Nanobody design against a response regulatory domain-containing protein

The target was a response regulatory domain-containing protein from unclassified Betaproteobacteria.

Target sequence: MDSTQQAAPLMVFLVEDSAAVRARLAATIRAISGAELVGEAGTVGAAIDGIRSTRPSAVILDLQLEDGSGLDVLKAVHPFSPALHVAVLTNYATDQHRRACMDAGAEYFLDKSSDFPRIREIVQGWTHRPGGAALGQ

Starting nanobody (VHH), numbered sequentially along the chain: QVQLVEYGGGSVQAGGYLRLSCVASGSNVDIALAGWYRQAPGKERELVASILGNHLKLYADSVKGRFTISRDNAKNTVYLQMNSLKPEDTAVYYCAAILKARPRVEYWGQGTQVTVSS

A model of the two together, with the target as the first chain:
Amino acid sequence: MDSTQQAAPLMVFLVEDSAAVRARLAATIRAISGAELVGEAGTVGAAIDGIRSTRPSAVILDLQLEDGSGLDVLKAVHPFSPALHVAVLTNYATDQHRRACMDAGAEYFLDKSSDFPRIREIVQGWTHRPGGAALGQ
Amino acid sequence: QVQLVEYGGGSVQAGGYLRLSCVASGSNVDIALAGWYRQAPGKERELVASILGNHLKLYADSVKGRFTISRDNAKNTVYLQMNSLKPEDTAVYYCAAILKARPRVEYWGQGTQVTVSS
Repeated sequence: MDSTQQAAPLMVFLVEDSAAVRARLAATIRAISGAELVGEAGTVGAAIDGIRSTRPSAVILDLQLEDGSGLDVLKAVHPFSPALHVAVLTNYATDQHRRACMDAGAEYFLDKSSDFPRIREIVQGWTHRPGGAALGQ
Repeated sequence: QVQLVEYGGGSVQAGGYLRLSCVASGSNVDIALAGWYRQAPGKERELVASILGNHLKLYADSVKGRFTISRDNAKNTVYLQMNSLKPEDTAVYYCAAILKARPRVEYWGQGTQVTVSS
């Protein structure tokens, strides 16, 4: 097999503490050709550890976690993975939270109530673009 | 019927402190997102501090290290502890919140005056 002609799947990690939302996101990602769900976490610590150990190409990240915030996760992992694709998902999309997330390296900031259908489109777009790993080489 | 009411405004001298409270009353008033905003005469309303859930706190640069936002979920109350007050903090302070039960509705209090004199 010539690996230069076939892209590896987009490795996606989910950070979400609601079991129902996490299941819906997982089903959405698994239905996308070229994407692979490589892990899930519902807490800040498990998310940081999981992202570091699985080295995903993309993270879908909830801002509001029971034990902390998704912004803490983003700040901990993104400086060491600048090419990481990040979409933040929240029930309460505000301008100040959007700015904080974008400054920390998020690519998208989505409202769960109105933007959930966009997740498939965003992840599909990521499977079609070069990147998802550090491209400084 | 949901209402937000601010308490704790008043006049203090520079270097002083105040604690503002914002109490949500009505049915199903669990707070998802809350914030404190202020508006000085002739200026636009600006965000001072916000809290999303129990943990994600953001502050305007002008108040970092001096103001602290917090909440008491049992009382459906959000606080702003304002330390080391400056005349520039003089404004009407407004509480705003989005409730878990009504995530598309933003509620506002009527405001409380804070005056800081030299």

Binding was never measured, and every structure and outcome described here came from a computational prediction.

Round 1. Against the starting design, lysine in place of Ser50 likely lost on predicted binding. This CDR2 serine had only grazed the target's Gln96 and His97. The variant could not be placed reliably on the target, so its contacts were unknown; a long, charged side chain may have been hard to accommodate there. Ser50 stayed.

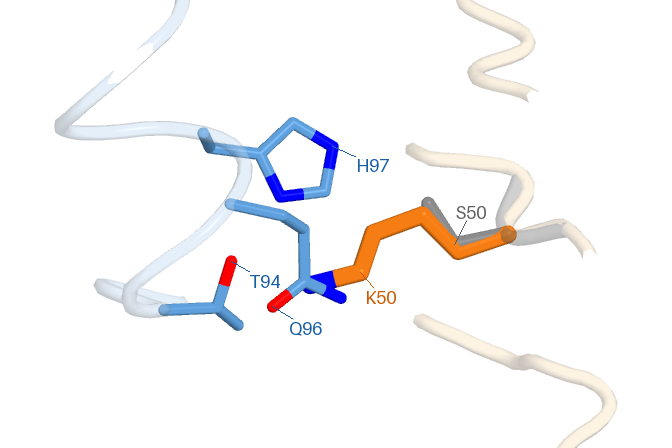
Lysine in place of Ser50, overlaid on the earlier pose, with the old side chain gray, the new one orange, and target Thr94, Gln96 and His97 blue. The close-ups each come from a single predicted structure, whose polar contacts are dashed; only those that persist from model to model count as bonds in the text.

Round 2. Scoring threonine in place of Leu52, together with methionine in place of Lys100, suggested poorer predicted binding. Leu52 in CDR2 had rested against target Leu63, Gln64, Tyr92 and His97, while Lys100 in CDR3 merely brushed Tyr92. No dependable complex emerged. Loss of leucine's nonpolar bulk was a plausible cause, though the pair could not be separated. Neither mutation was kept.

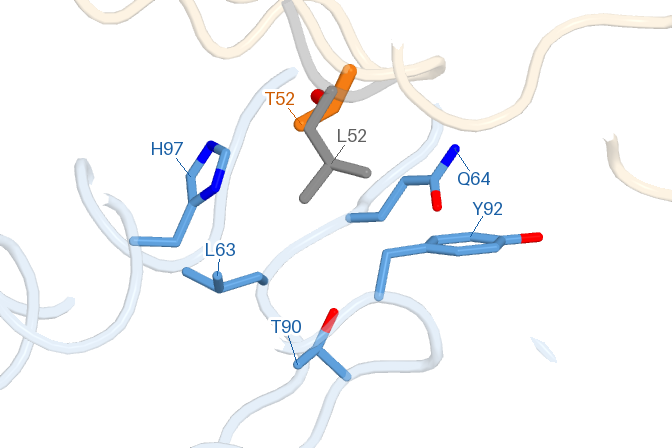
Threonine in place of Leu52, overlaid on the earlier pose near target Leu63, Gln64, Tyr92 and His97.

Round 3. For this binder, asparagine in place of Ala32 with leucine in place of Ile98 was predicted to hinder binding. Both original residues, in CDR1 and CDR3 respectively, had lain against the target's Tyr92. The variant's placement was uncertain. Added polarity at 32 or altered branching at 98 might have disturbed the fit around that aromatic ring, and both mutations were dropped.

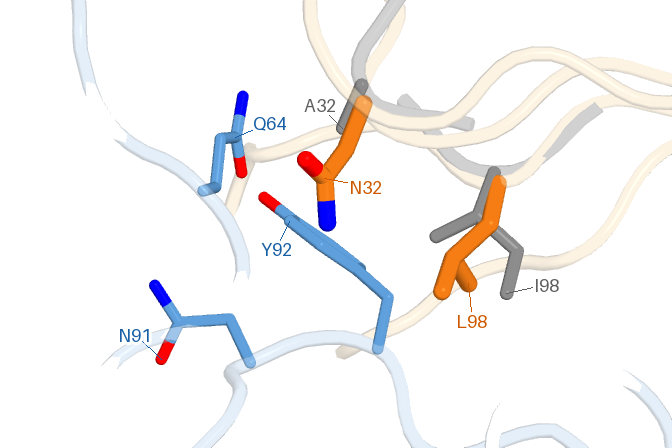
Asparagine in place of Ala32 and leucine in place of Ile98, overlaid on the earlier pose near target Gln64, Asn91 and Tyr92.

Round 4. With aspartate in place of Asn28 and asparagine in place of Ser50, the modelled association was strongly favored over the running best. Position 28 in CDR1 had no persistent target contact before or after, and position 50 remained in marginal contact with target Gln96 and His97. The contacts did not explain the gain, and neither mutation could be credited alone. Both were carried forward.

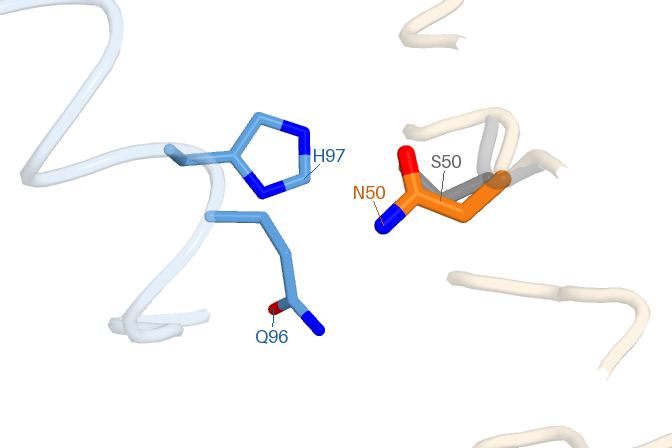
Asparagine in place of Ser50, beside target Gln96 and His97.

Round 5. Against the running best, arginine in place of Ile98 likely won on predicted binding. Arginine preserved the contact with target Tyr92 and added a hydrogen bond to the backbone of target Ala93. The binder's Pro103 also came to rest against Tyr92. Arginine's aliphatic stem presumably stood in for isoleucine while its polar tip reached the backbone. Arg98 joined the running best.

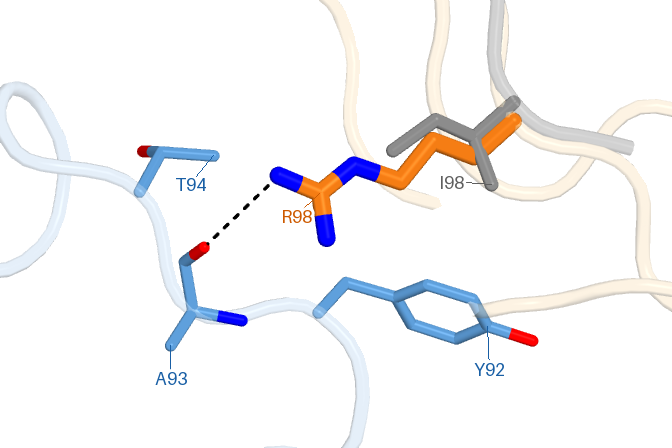
Arginine in place of Ile98, with target Tyr92, Ala93 and Thr94.

Round 6. Scoring isoleucine in place of Leu56 suggested much poorer predicted binding. The CDR2 leucine had nestled against target Leu63, Ser69, Leu71 and His97. Isoleucine kept Leu63 and Ser69 and picked up Gln64, but lost Leu71 and His97. Because these side chains are isomers, shape probably mattered: branching nearer the backbone puts less bulk at the far end. Leu56 stayed.

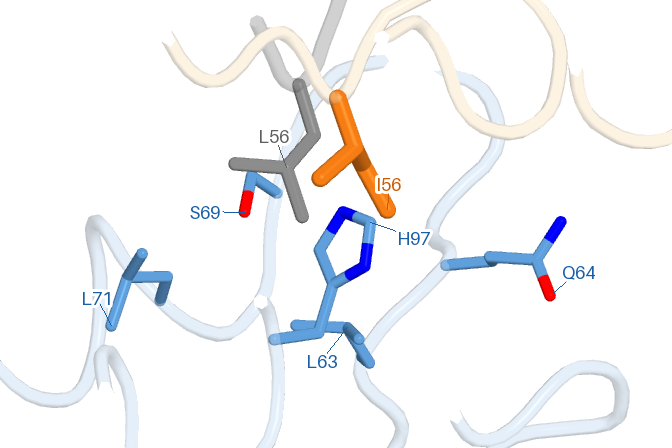
Isoleucine in place of Leu56, among target Leu63, Gln64, Ser69, Leu71 and His97.

Round 7. For this binder, isoleucine in place of Ala32 was predicted to hinder binding severely. Isoleucine retained alanine's contact with target Tyr92 and also reached target Gln64, so no lost contact accounted for the result. A rigid, branched hydrocarbon may have been a poor neighbor for the polar glutamine. The mutation was discarded.

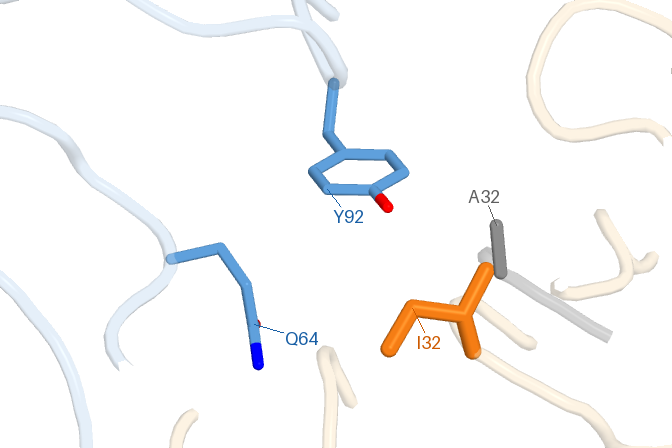
Isoleucine in place of Ala32, beside target Gln64 and Tyr92.

Round 8. For the binder carrying alanine in place of both Arg98 and Val105, the computed association was disfavored relative to the running best. Ala98 still touched target Tyr92, but the hydrogen bond to the Ala93 backbone disappeared. Position 105 in CDR3 made no lasting target contact in either form, which left the missing bond as the likelier explanation. Arg98 and Val105 were retained.

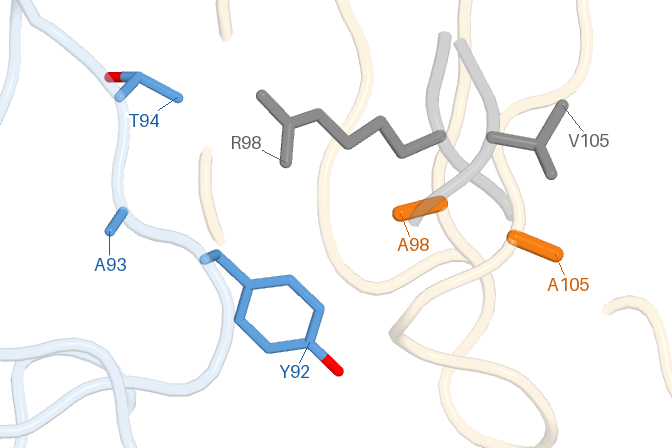
Alanine in place of Arg98 and Val105, with target Tyr92, Ala93 and Thr94.

Round 9. Against the running best, threonine in place of Asn50 with lysine in place of Leu52 likely lost heavily on predicted binding. No trustworthy arrangement of the complex was found. Asn50 had only skimmed target Gln96 and His97, whereas Leu52 had sat among Leu63, Gln64, Tyr92 and His97. Burying a charge there could have been costly, although threonine may have contributed. Neither mutation advanced.

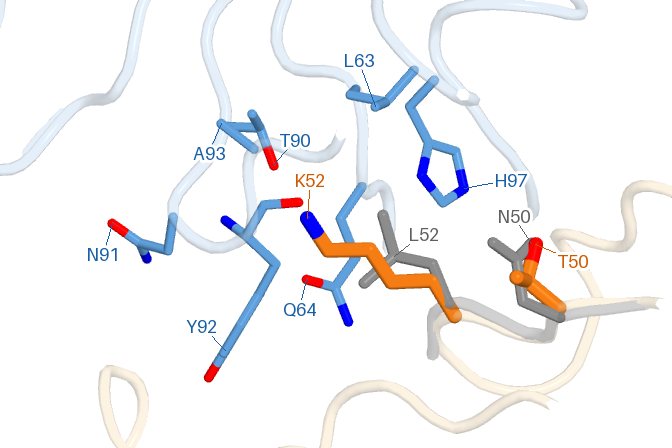
Lysine in place of Leu52 and threonine in place of Asn50, overlaid on the earlier pose near target Leu63, Gln64, Tyr92 and His97.

Round 10. Scoring alanine in place of Leu56 with arginine in place of Pro103 pointed to much weaker predicted binding. Ala56 kept only target Ser69, losing Leu63, Leu71 and His97. In CDR3, Arg103 maintained the contact with target Tyr92, formed a salt bridge with Asp111, and hydrogen-bonded to Ser113 and the Asn91 backbone. The binder's Arg98, however, lost its Tyr92 contact. The new polar bonds apparently could not repay the lost packing, and both mutations were dropped.

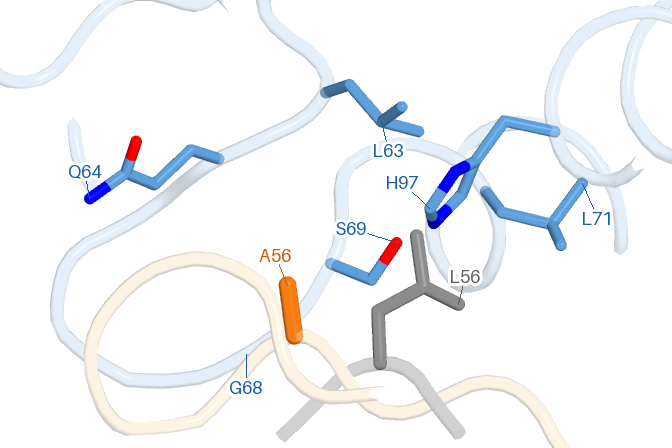
Alanine in place of Leu56, near target Leu63, Ser69, Leu71 and His97.

Round 11. For this binder, tyrosine in place of both His55 and Leu56 was predicted to hinder binding greatly. His55 in CDR2 had hydrogen-bonded to the backbone of target Glu66 and lain along Asp67 and Gly68, next to the patch held by Leu56. The variant found no reliable position, perhaps because adjacent bulky rings crowded this target loop. The running best stood.

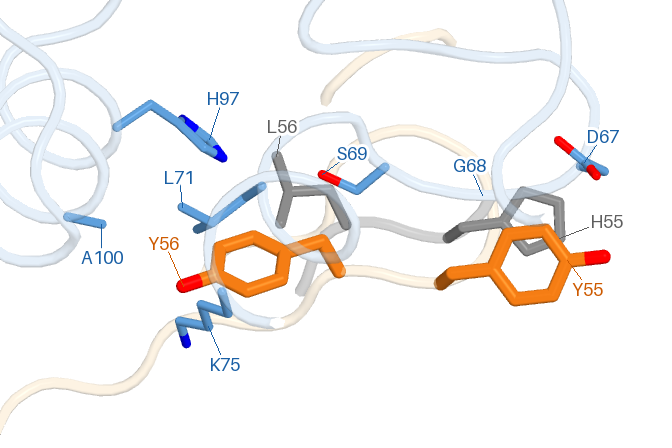
Tyrosine in place of His55 and Leu56, near target Asp67, Gly68, Ser69, Leu71 and His97.

Round 12. With phenylalanine in place of Ala32, the modelled association was strongly disfavored relative to the running best. Alanine's methyl group had fitted against target Tyr92, whereas the variant's binding geometry remained unresolved. Together with round 7, this suggested that the position tolerated bulky hydrophobic groups poorly, even with an aromatic partner nearby. The mutation was set aside.

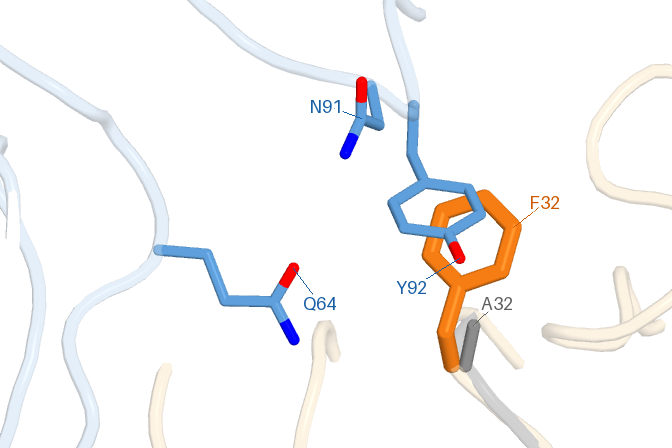
Phenylalanine in place of Ala32, overlaid on the earlier pose near target Gln64, Asn91 and Tyr92.

Round 13. Against the running best, glutamine in place of Ala32 with aspartate in place of Leu99 likely won on predicted binding. Gln32 stayed against target Tyr92 and gained a hydrogen bond to Gln64. In CDR3, Asp99 lightly touched Tyr92, where leucine had made no consistent contact. Glutamine's flexible stem and polar end may have suited a site that hydrophobic bulk did not, but its share of the gain was not isolated. Both mutations were carried forward.

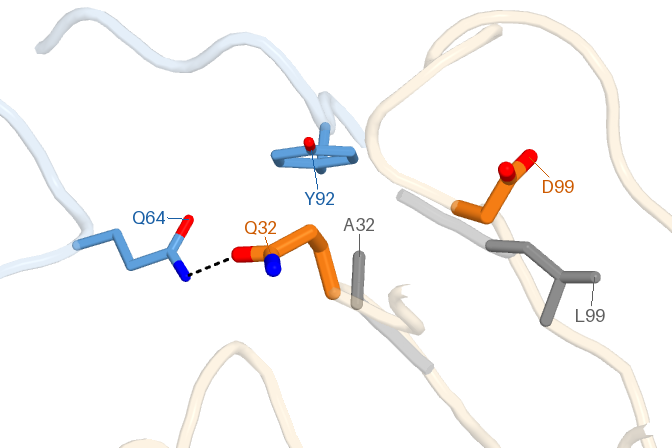
Glutamine in place of Ala32 and aspartate in place of Leu99, with target Gln64 and Tyr92.

Round 14. Scoring asparagine in place of Leu33 suggested far poorer predicted binding. In the running best, this CDR1 leucine leaned on target Tyr92; with asparagine, the complex could not be modelled with confidence. An amide of similar size probably failed to supply the nonpolar surface that the ring favored there. Leu33 stayed.

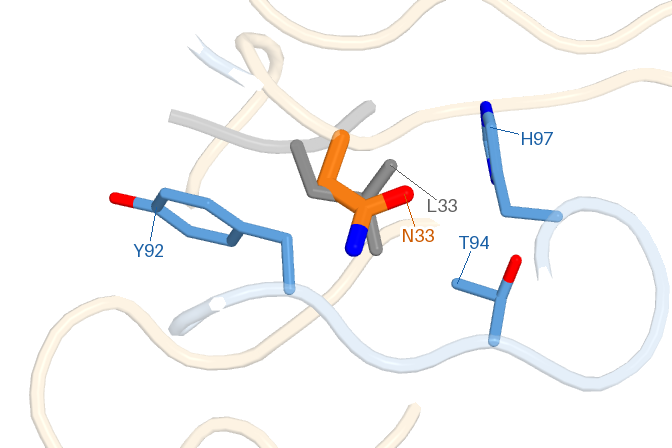
Asparagine in place of Leu33, near target Tyr92, Thr94 and His97.

Round 15. For this binder, leucine in place of Asp99 with lysine in place of Arg104 was expected to hinder binding sharply. Position 99 kept its glancing contact with target Tyr92. Arg104 in CDR3 had only brushed target Asp111, Ser113 and Ser114, while lysine formed a salt bridge with Asp111. These contacts left the loss unexplained. Asp99 may have mattered in round 13, but this reversal was also a paired change. Neither mutation was kept.

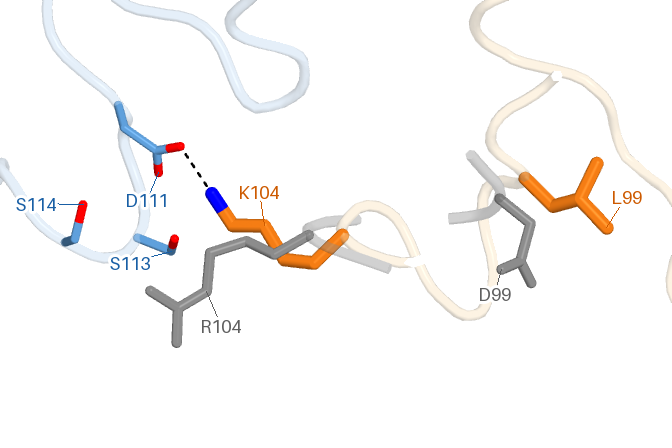
Lysine in place of Arg104 and leucine in place of Asp99, with target Asp111, Ser113 and Ser114.

Round 16. For the binder carrying lysine in place of His55, the computed association was disfavored relative to the running best. Lysine still lay along target Asp67 and Gly68 but lost the hydrogen bond to the Glu66 backbone. No salt bridge appeared despite the acidic neighbors, suggesting that histidine's bonding geometry was worth more than added positive charge. His55 was retained.

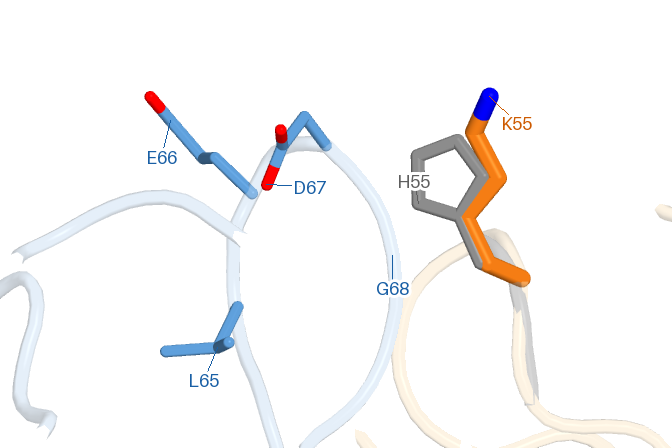
Lysine in place of His55, along target Leu65, Glu66, Asp67 and Gly68.

Round 17. Against the running best, threonine in place of Leu56 with histidine in place of Arg104 likely lost by a wide margin on predicted binding. Thr56 hydrogen-bonded to target Ser69 but gave up leucine's packing against Leu63, Leu71 and His97. His104 only grazed target Ser113, and the binder shifted on the target. The short, polar threonine may have loosened a hydrophobic anchor, though histidine's part was not separated. Both mutations were discarded.

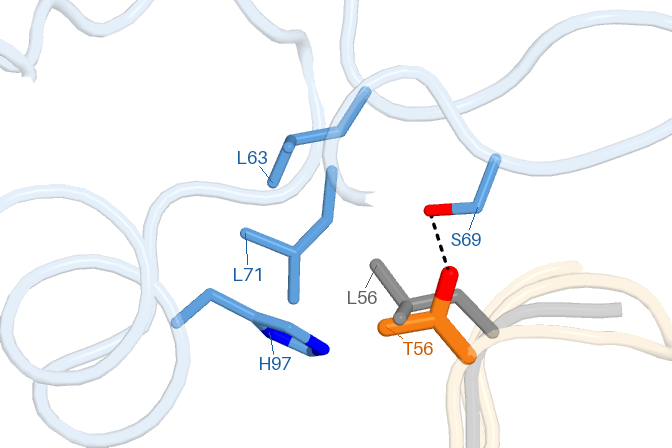
Threonine in place of Leu56, near target Leu63, Ser69, Leu71 and His97.

The best design overall came from round 13 and differed from the start at Asp28, Gln32, Asn50, Arg98 and Asp99. Its predicted binding was far better than the starting nanobody's, and its interface was modelled with confidence.

Final sequence: QVQLVEYGGGSVQAGGYLRLSCVASGSDVDIQLAGWYRQAPGKERELVANILGNHLKLYADSVKGRFTISRDNAKNTVYLQMNSLKPEDTAVYYCAARDKARPRVEYWGQGTQVTVSS

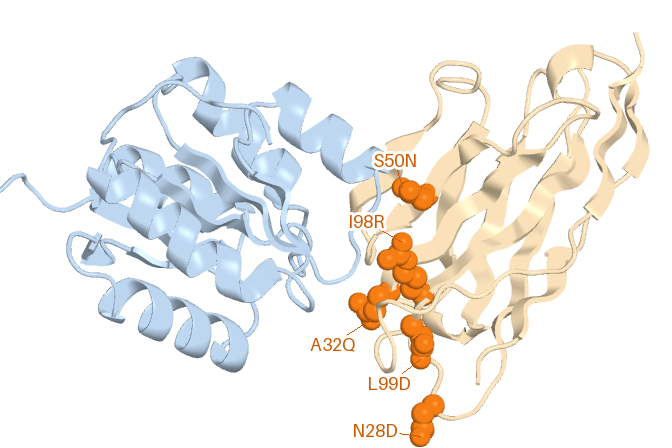
The final complex, with the target pale blue, the binder pale orange, and side chains that differ from the start as orange spheres.

The predictions favored a binder that covered the target's Leu63, Leu71 and His97 with hydrophobic side chains. Binder Leu52 and Leu56 did so, while Leu58 and framework Leu47, neither of them varied, extended the interface along the target helix bearing Gln96. Every variant lacking Leu52 or Leu56 fared worse, although only isoleucine at 56 was tried alone.

Around target Tyr92, the favored design placed Gln32, Leu33, Arg98 and Pro103. Position 33 appeared to need a nonpolar side chain, while 32 and 98 suited flexible ones that could touch the ring and also hydrogen-bond to target Gln64 and the Ala93 backbone, respectively. Histidine was preferred at 55, probably for its bond to the target's Glu66 backbone. Binder Asp28, Asn50 and Asp99 arrived in favorable pairs, with their individual roles unresolved.

The predictions argued against bulky hydrophobic groups at 32, against changing the shape or polarity of the tested interface leucines, and against trading packing for new polar bonds. Neither variant that gained a salt bridge to target Asp111 improved on the running best.